User: The target is Cmr5, a bacterial CRISPR type III-B/RAMP module-associated protein.

Target sequence: MNKQTIAQRRAKHALERIQQHQKDGENTYGNYVGYVEALPATIIMNGLGQACATLLSKAENNLNNPHGLLYADLQSWLCRNDPMAPYPKADDLMQAIISNDQKRYLHAQAEALAYLVWLKKFACAFLERGTDQ

Starting minibinder: SLTEDDKEQIKMYLDDEDYMGVLMYLLAVARINGGIPEIKKLLKQIAKDVPEEREGAEEVIEVIES

Structure prediction before any mutation:
Amino acid sequence: MNKQTIAQRRAKHALERIQQHQKDGENTYGNYVGYVEALPATIIMNGLGQACATLLSKAENNLNNPHGLLYADLQSWLCRNDPMAPYPKADDLMQAIISNDQKRYLHAQAEALAYLVWLKKFACAFLERGTDQ
Amino acid sequence: SLTEDDKEQIKMYLDDEDYMGVLMYLLAVARINGGIPEIKKLLKQIAKDVPEEREGAEEVIEVIES
Repeated sequence: MNKQTIAQRRAKHALERIQQHQKDGENTYGNYVGYVEALPATIIMNGLGQACATLLSKAENNLNNPHGLLYADLQSWLCRNDPMAPYPKADDLMQAIISNDQKRYLHAQAEALAYLVWLKKFACAFLERGTDQ
Repeated sequence: SLTEDDKEQIKMYLDDEDYMGVLMYLLAVARINGGIPEIKKLLKQIAKDVPEEREGAEEVIEVIES
């Protein structure tokens, strides 16, 4: 368990998040699959910061809603307790994005997109699809 | 145009053989500086020439084109 690469840890982390959502059930994760499928394009077009702000806006102060779950999933990877993370041990992803320099931001955006490759695949494989909205 | 910080981060991904990380980092730089067509061209070459990275390269191409 000791010498996994960061790329292996990224995939494992994504799987664990999806397995928890599956365990929590469709009443909790709602249309998460649709939202995670759309998120990579939003990040490429508008940047990580704007994409995260949009997730927070749509979560409406309720991080148990599916937009909030997706925000928390990104945060859990990007802010993990690991010195190799872009925002190590940060309490809040959006605050970390605002408070840090471009070097960390570019690293965070790259990691977000790489992580979302796995998160999207596992969501499609294991969660029920909602309607397109 | 890559800064020295960019080269350092790309080297860290390359040292781990994390080519998805390299591609996504280059895409992040290109969003800021322009050059998405050049990145798309590189991704298409990788999809052709590097079978084990083909799916990853195709995924990024799909997102760029969507």

Advisor: All structures here are computed, so every effect on binding is a prediction, not a measurement.

User: What do Q9M, M20L and V60S do to the binder in the first trial?

Advisor: Together they are predicted to improve binding, and all three carry forward. In helix 1, M9 lies against target H107, as the glutamine does. In helix 2, L20 takes over methionine's hydrophobic contact with target A114 and V117. Position 60, in helix 4, makes no lasting contact either way, and binder V63 leaves target I44. This trial alone cannot assign the credit.

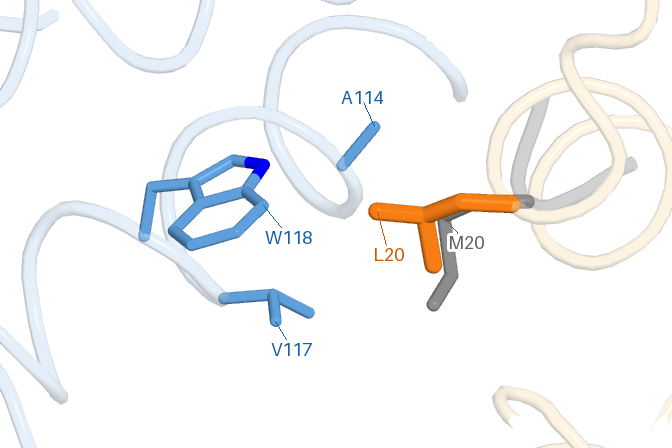
M20L beside target A114, V117 and W118, with the old side chain gray, the new one orange and target residues blue. These views use one predicted model apiece and draw its polar contacts as dashes; the text counts only contacts that most of the models share.

User: What about V29M, in helix 2?

Advisor: It is predicted to impair binding greatly, so V29 stays. Both side chains only graze target L106, and the contacts do not explain the drop.

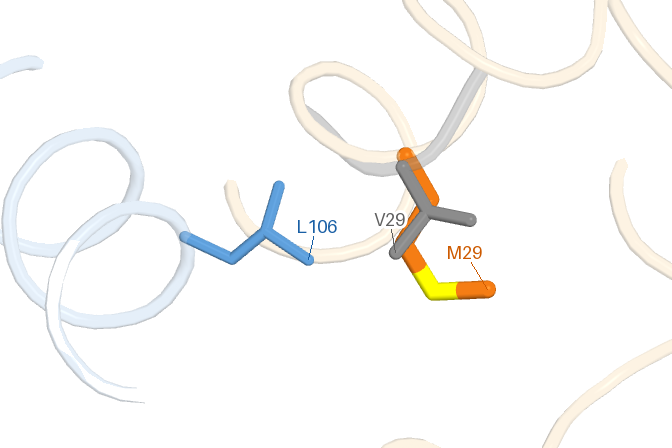
V29M beside target L106.

User: And D18E, Y25Q and R31P together?

Advisor: This is expected to be a much weaker binder, and it is set aside. In the best design so far, loop residue D18 forms a salt bridge with target R10, Y25 covers target L106 and A110, and R31 hydrogen-bonds to the backbone of target I44. The variant cannot be placed reliably. Proline may disrupt helix 2, but no change is isolated.

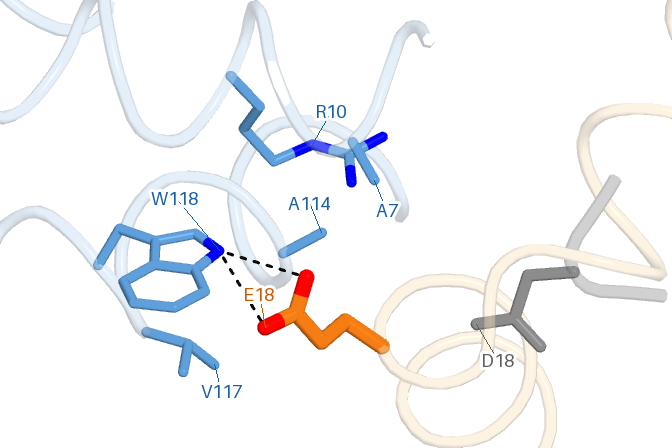
D18E near target A7, R10 and A114, with the old binder overlaid on the new pose.

User: What if L20M alone restores the methionine?

Advisor: The reversal is predicted to be very harmful, so L20 remains. Either residue contacts target A114 and V117, though binder N33 loses its hydrogen bond to target Q102. Branched, less flexible leucine may fit this patch better, which suggests it contributes to the first trial's gain.

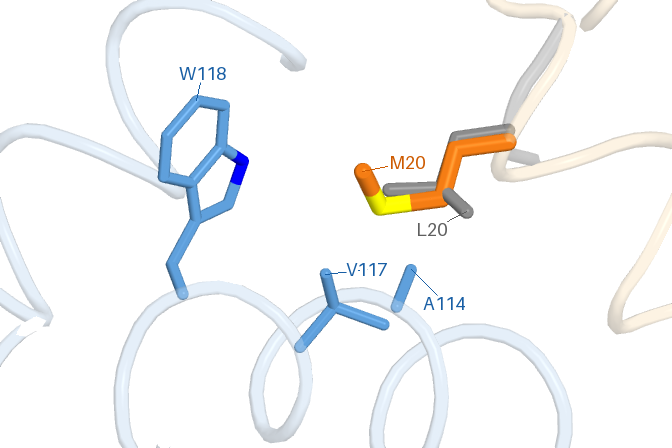
L20M beside target A114, V117 and W118.

User: How does A28L fare in helix 2?

Advisor: It is predicted to impair binding and is dropped. Alanine touches target Q109, while leucine also reaches A110 and L113. Contacts appear elsewhere too, but binder R31 and N33 lose their hydrogen bonds and binder I32 leaves target Y105. The extra bulk may shift this end of the helix.

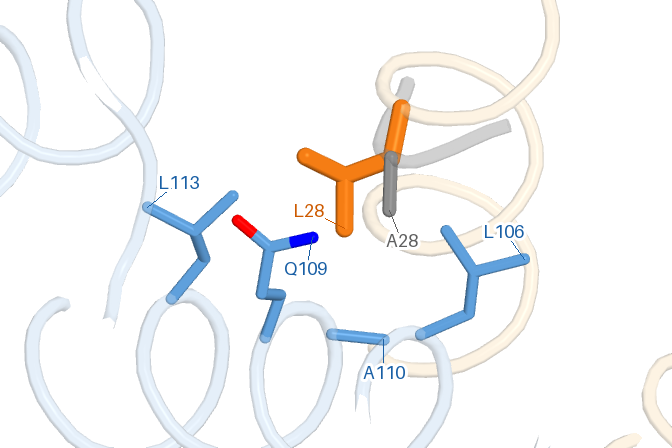
A28L among target L106, Q109, A110 and L113.

User: What does M24T do in the same helix?

Advisor: It is predicted to be helpful and joins the best design so far. Threonine keeps methionine's contacts with target A110, L113 and A114 and adds a hydrogen bond to the backbone of A110, a possible source of the gain.

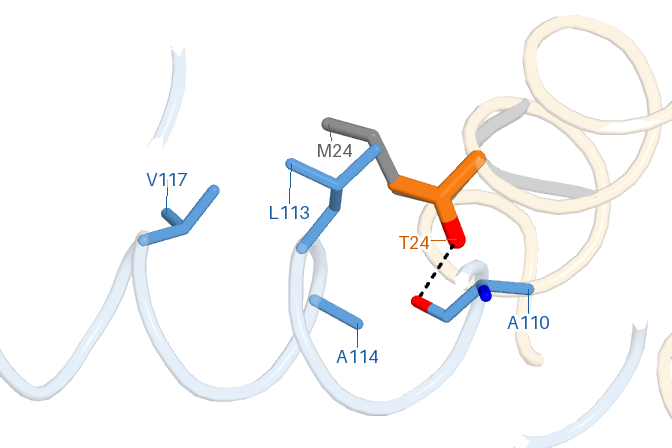
M24T among target A110, L113, A114 and V117.

User: And D6M, in helix 1?

Advisor: The result is expected to be a weaker binder, so D6 stays. Neither residue does more than brush target L106. Elsewhere, binder I32 and N33 lose touch with target Y105 and Q102, respectively, so the effect may be indirect.

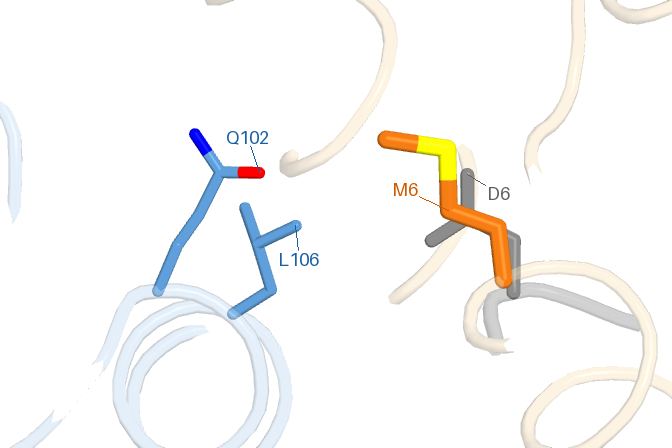
D6M near target Q102 and L106.

User: What happens with R31I, in helix 2?

Advisor: It is predicted to be harmless but no real gain, so R31 is retained. Isoleucine gives up the hydrogen bond to the backbone of target I44, yet still rests against that residue and also meets target Q109. Nonpolar packing may make up for the bond.

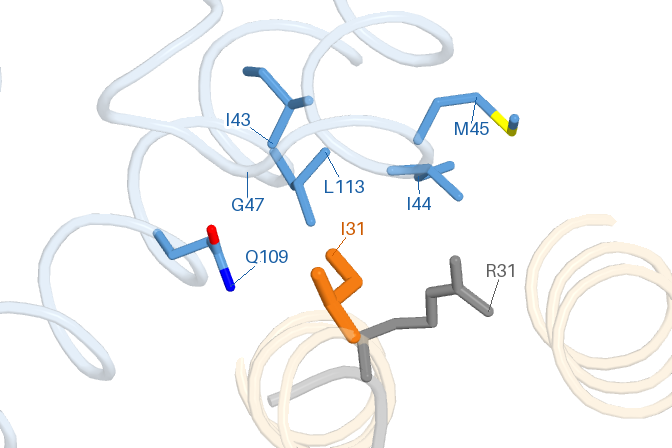
R31I near target I44, M45 and Q109.

User: And R31A?

Advisor: This change is predicted to impair binding and is not kept. Alanine also lacks the hydrogen bond, and it scarcely reaches target I44 or Q109. Alongside the isoleucine result, this suggests that position 31 needs enough side chain to cover target I44.

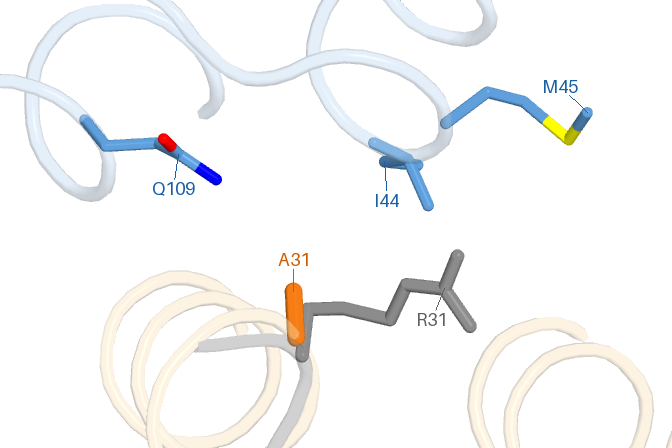
R31A near target I44, M45 and Q109.

User: What does D18G do in the loop?

Advisor: It is predicted to be very harmful, so D18 stays. Aspartate touches target A7 and pairs with R10, despite the like charge of target E111 nearby. The variant's placement is uncertain, but glycine cannot form that salt bridge and may also loosen the loop.

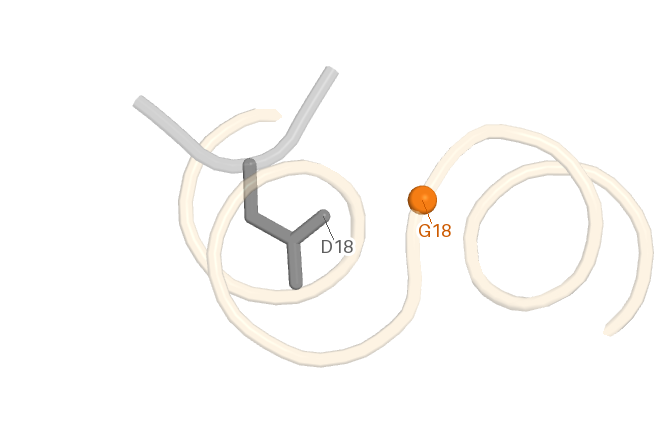
D18G with the old binder overlaid on the new pose and no target residue near enough to draw.

User: How about M12L, L20M and L27Y together?

Advisor: They are predicted to impair binding severely, and none is kept. Beforehand, M12 meets target M84, L20 meets target A114 and V117, and L27 meets target I44. Afterward, there is no dependable model of the complex. L20M is already unfavorable alone, so the other two cannot be judged.

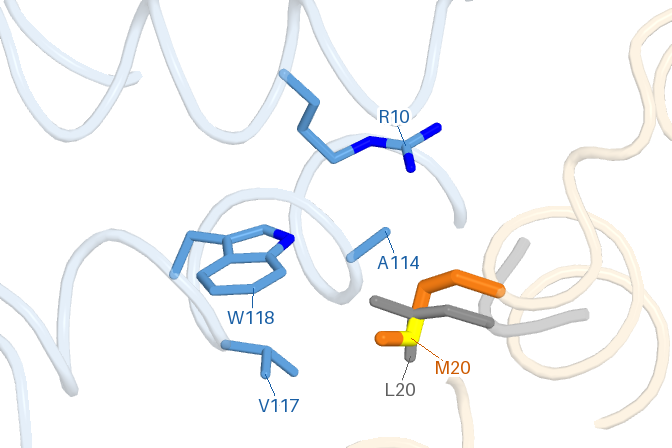
L20M near target R10, A114, V117 and W118.

User: What about S1N with M9F?

Advisor: This pair is expected to give a much weaker binder and is discarded. Position 1, at the binder's tip, holds no stable contact in either form. F9 keeps methionine's contact with target H107 and adds K103, so the contacts leave the loss unexplained.

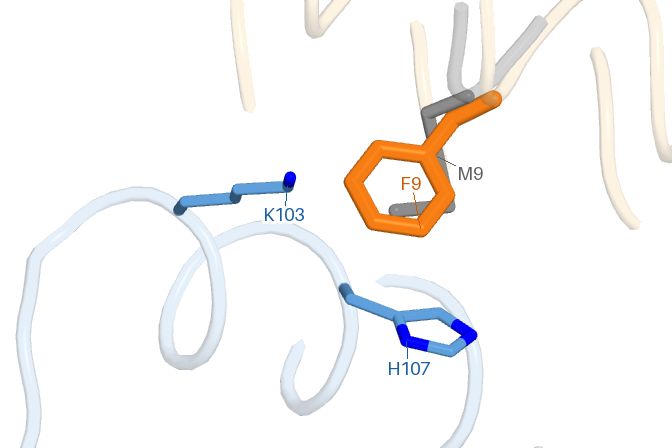
M9F beside target K103 and H107.

User: What does A28T do?

Advisor: It is predicted to improve binding and carries forward. Threonine keeps the contact with target Q109 and adds L106. Its small branched side chain may fill space that alanine leaves open, without the crowding inferred for leucine.

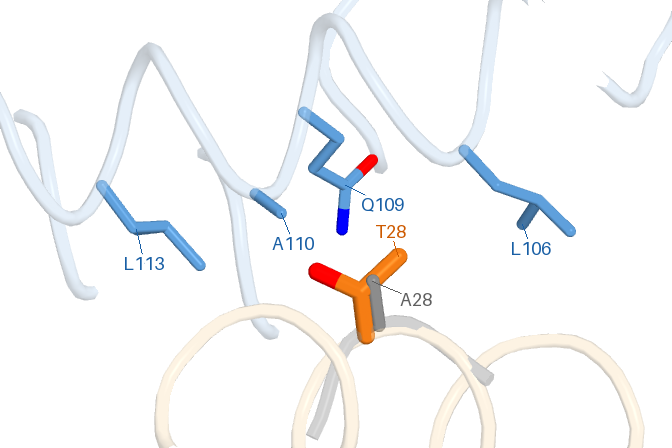
A28T among target L106, Q109, A110 and L113.

User: And D18E on its own?

Advisor: It is predicted to be harmful, so aspartate remains. Glutamate preserves the salt bridge with target R10 and adds contact with target I6 and A7, while still lying near the negative target E111. Charge alone seems insufficient, and the shorter side chain may hold the pairing in better geometry.

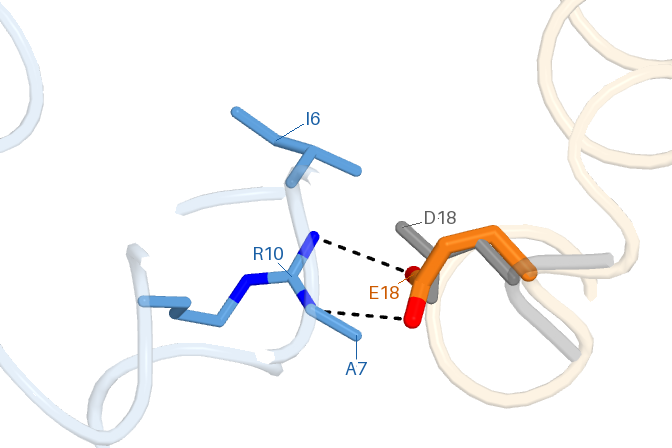
D18E beside target I6, A7 and R10.

User: What follows from L23F with T24M?

Advisor: This is expected to be a stronger binder and becomes the best design so far. Position 23, in helix 2, has no persistent target contact before or after. M24 still lies against target A110, L113 and A114, but binder positions 24 and 31 lose their hydrogen bonds to the target backbone. The contacts do not explain the gain, especially as threonine is favored earlier. F23 might alter the binder's internal packing, but neither change is tested alone in this setting.

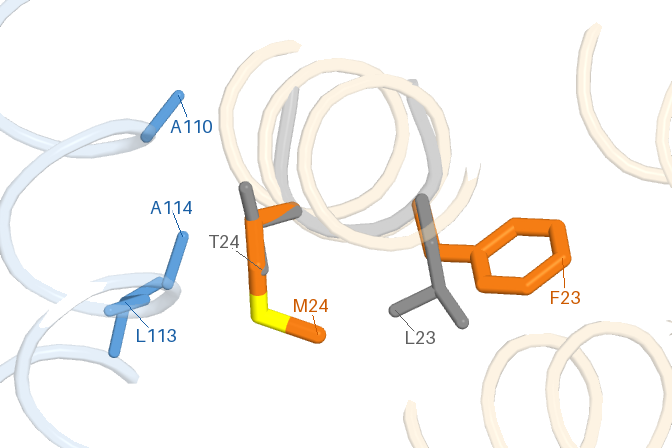
T24M and L23F with target A110, L113 and A114.

User: How does T28H fare?

Advisor: It is predicted to impair binding sharply, so T28 stays. Histidine retains contact with target L106 and Q109 and even hydrogen-bonds to Q109. However, binder I32 leaves target Y105 and L106, and binder N33 loses target Q102. As with leucine, a large residue here seems to displace its neighbors.

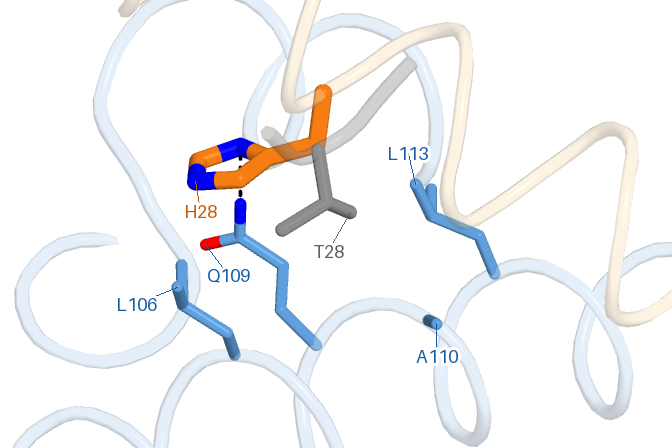
T28H among target L106, Q109, A110 and L113.

User: What about M9N, I32S and N33Q?

Advisor: The combination is predicted to be very harmful and is dropped. N9 stays on target H107 and hydrogen-bonds to the backbone of K103, but S32 loses target Y105 and L106, and Q33 loses target Q102. Helix 1 gains some contacts, while binder D5 loses its salt bridge with target K103. Lost hydrophobic packing is a plausible cause, though the changes cannot be separated.

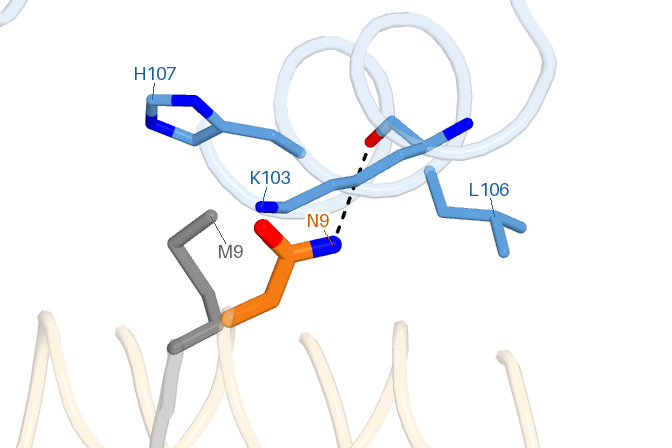
M9N beside target K103, L106 and H107.

User: And M24I?

Advisor: A much weaker binder is expected, so M24 stays. Isoleucine still meets target A110, L113 and A114, and binder D16 gains hydrogen bonds to the backbone of target I6 and A7. Yet binder L20, T28 and I32 lose target A114, L106 and Y105, respectively. Branching alone is an unlikely cause, since threonine is also branched, but isoleucine's greater bulk near the backbone may shift helix 2.

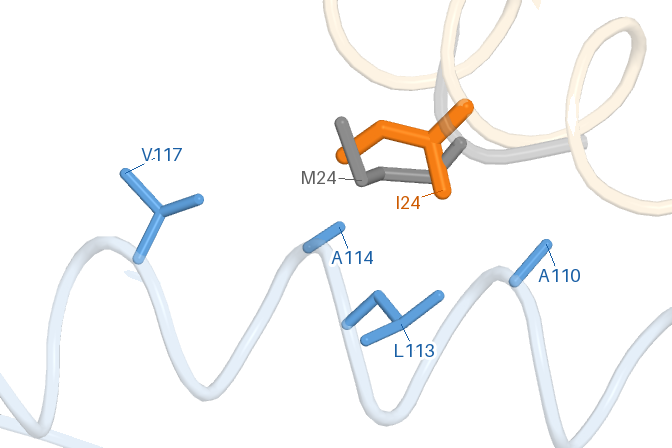
M24I among target A110, L113, A114 and V117.

User: Which design is best overall, and what does this target want?

Advisor: The best carries Q9M, M20L, L23F, A28T and V60S. It is expected to be a much stronger binder than the start, and its interface is modelled with confidence.

Final sequence: SLTEDDKEMIKMYLDDEDYLGVFMYLLTVARINGGIPEIKKLLKQIAKDVPEEREGAEESIEVIES

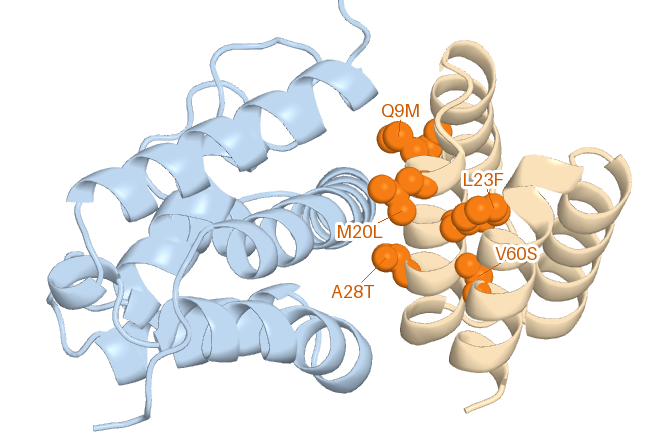
The final complex, with the target pale blue, the binder pale orange and side chains that differ from the start as orange spheres.

The predictions favor a largely nonpolar face on binder helix 2. It has leucine at 20 against target A114 and V117, methionine or, depending on context, threonine at 24 against target A110, L113 and A114, and compact threonine at 28 against target L106 and Q109. Position 31 needs enough reach to cover target I44, which arginine and isoleucine both supply. In the loop, aspartate at 18 is the preferred partner for target R10.

Binder Y25, L27 and I32 extend the nonpolar face, and M9 and M12 add packing from helix 1. Binder D5, Y13 and N33 make polar links to target K103, E111 and Q102, respectively. None of these supporting positions is tested alone.

The predictions disfavor methionine at 6, 20 or 29, glycine or glutamate at 18, isoleucine at 24, bulky residues at 28 and alanine at 31. They also warn against gaining local contacts at the expense of those made by binder I32 and N33.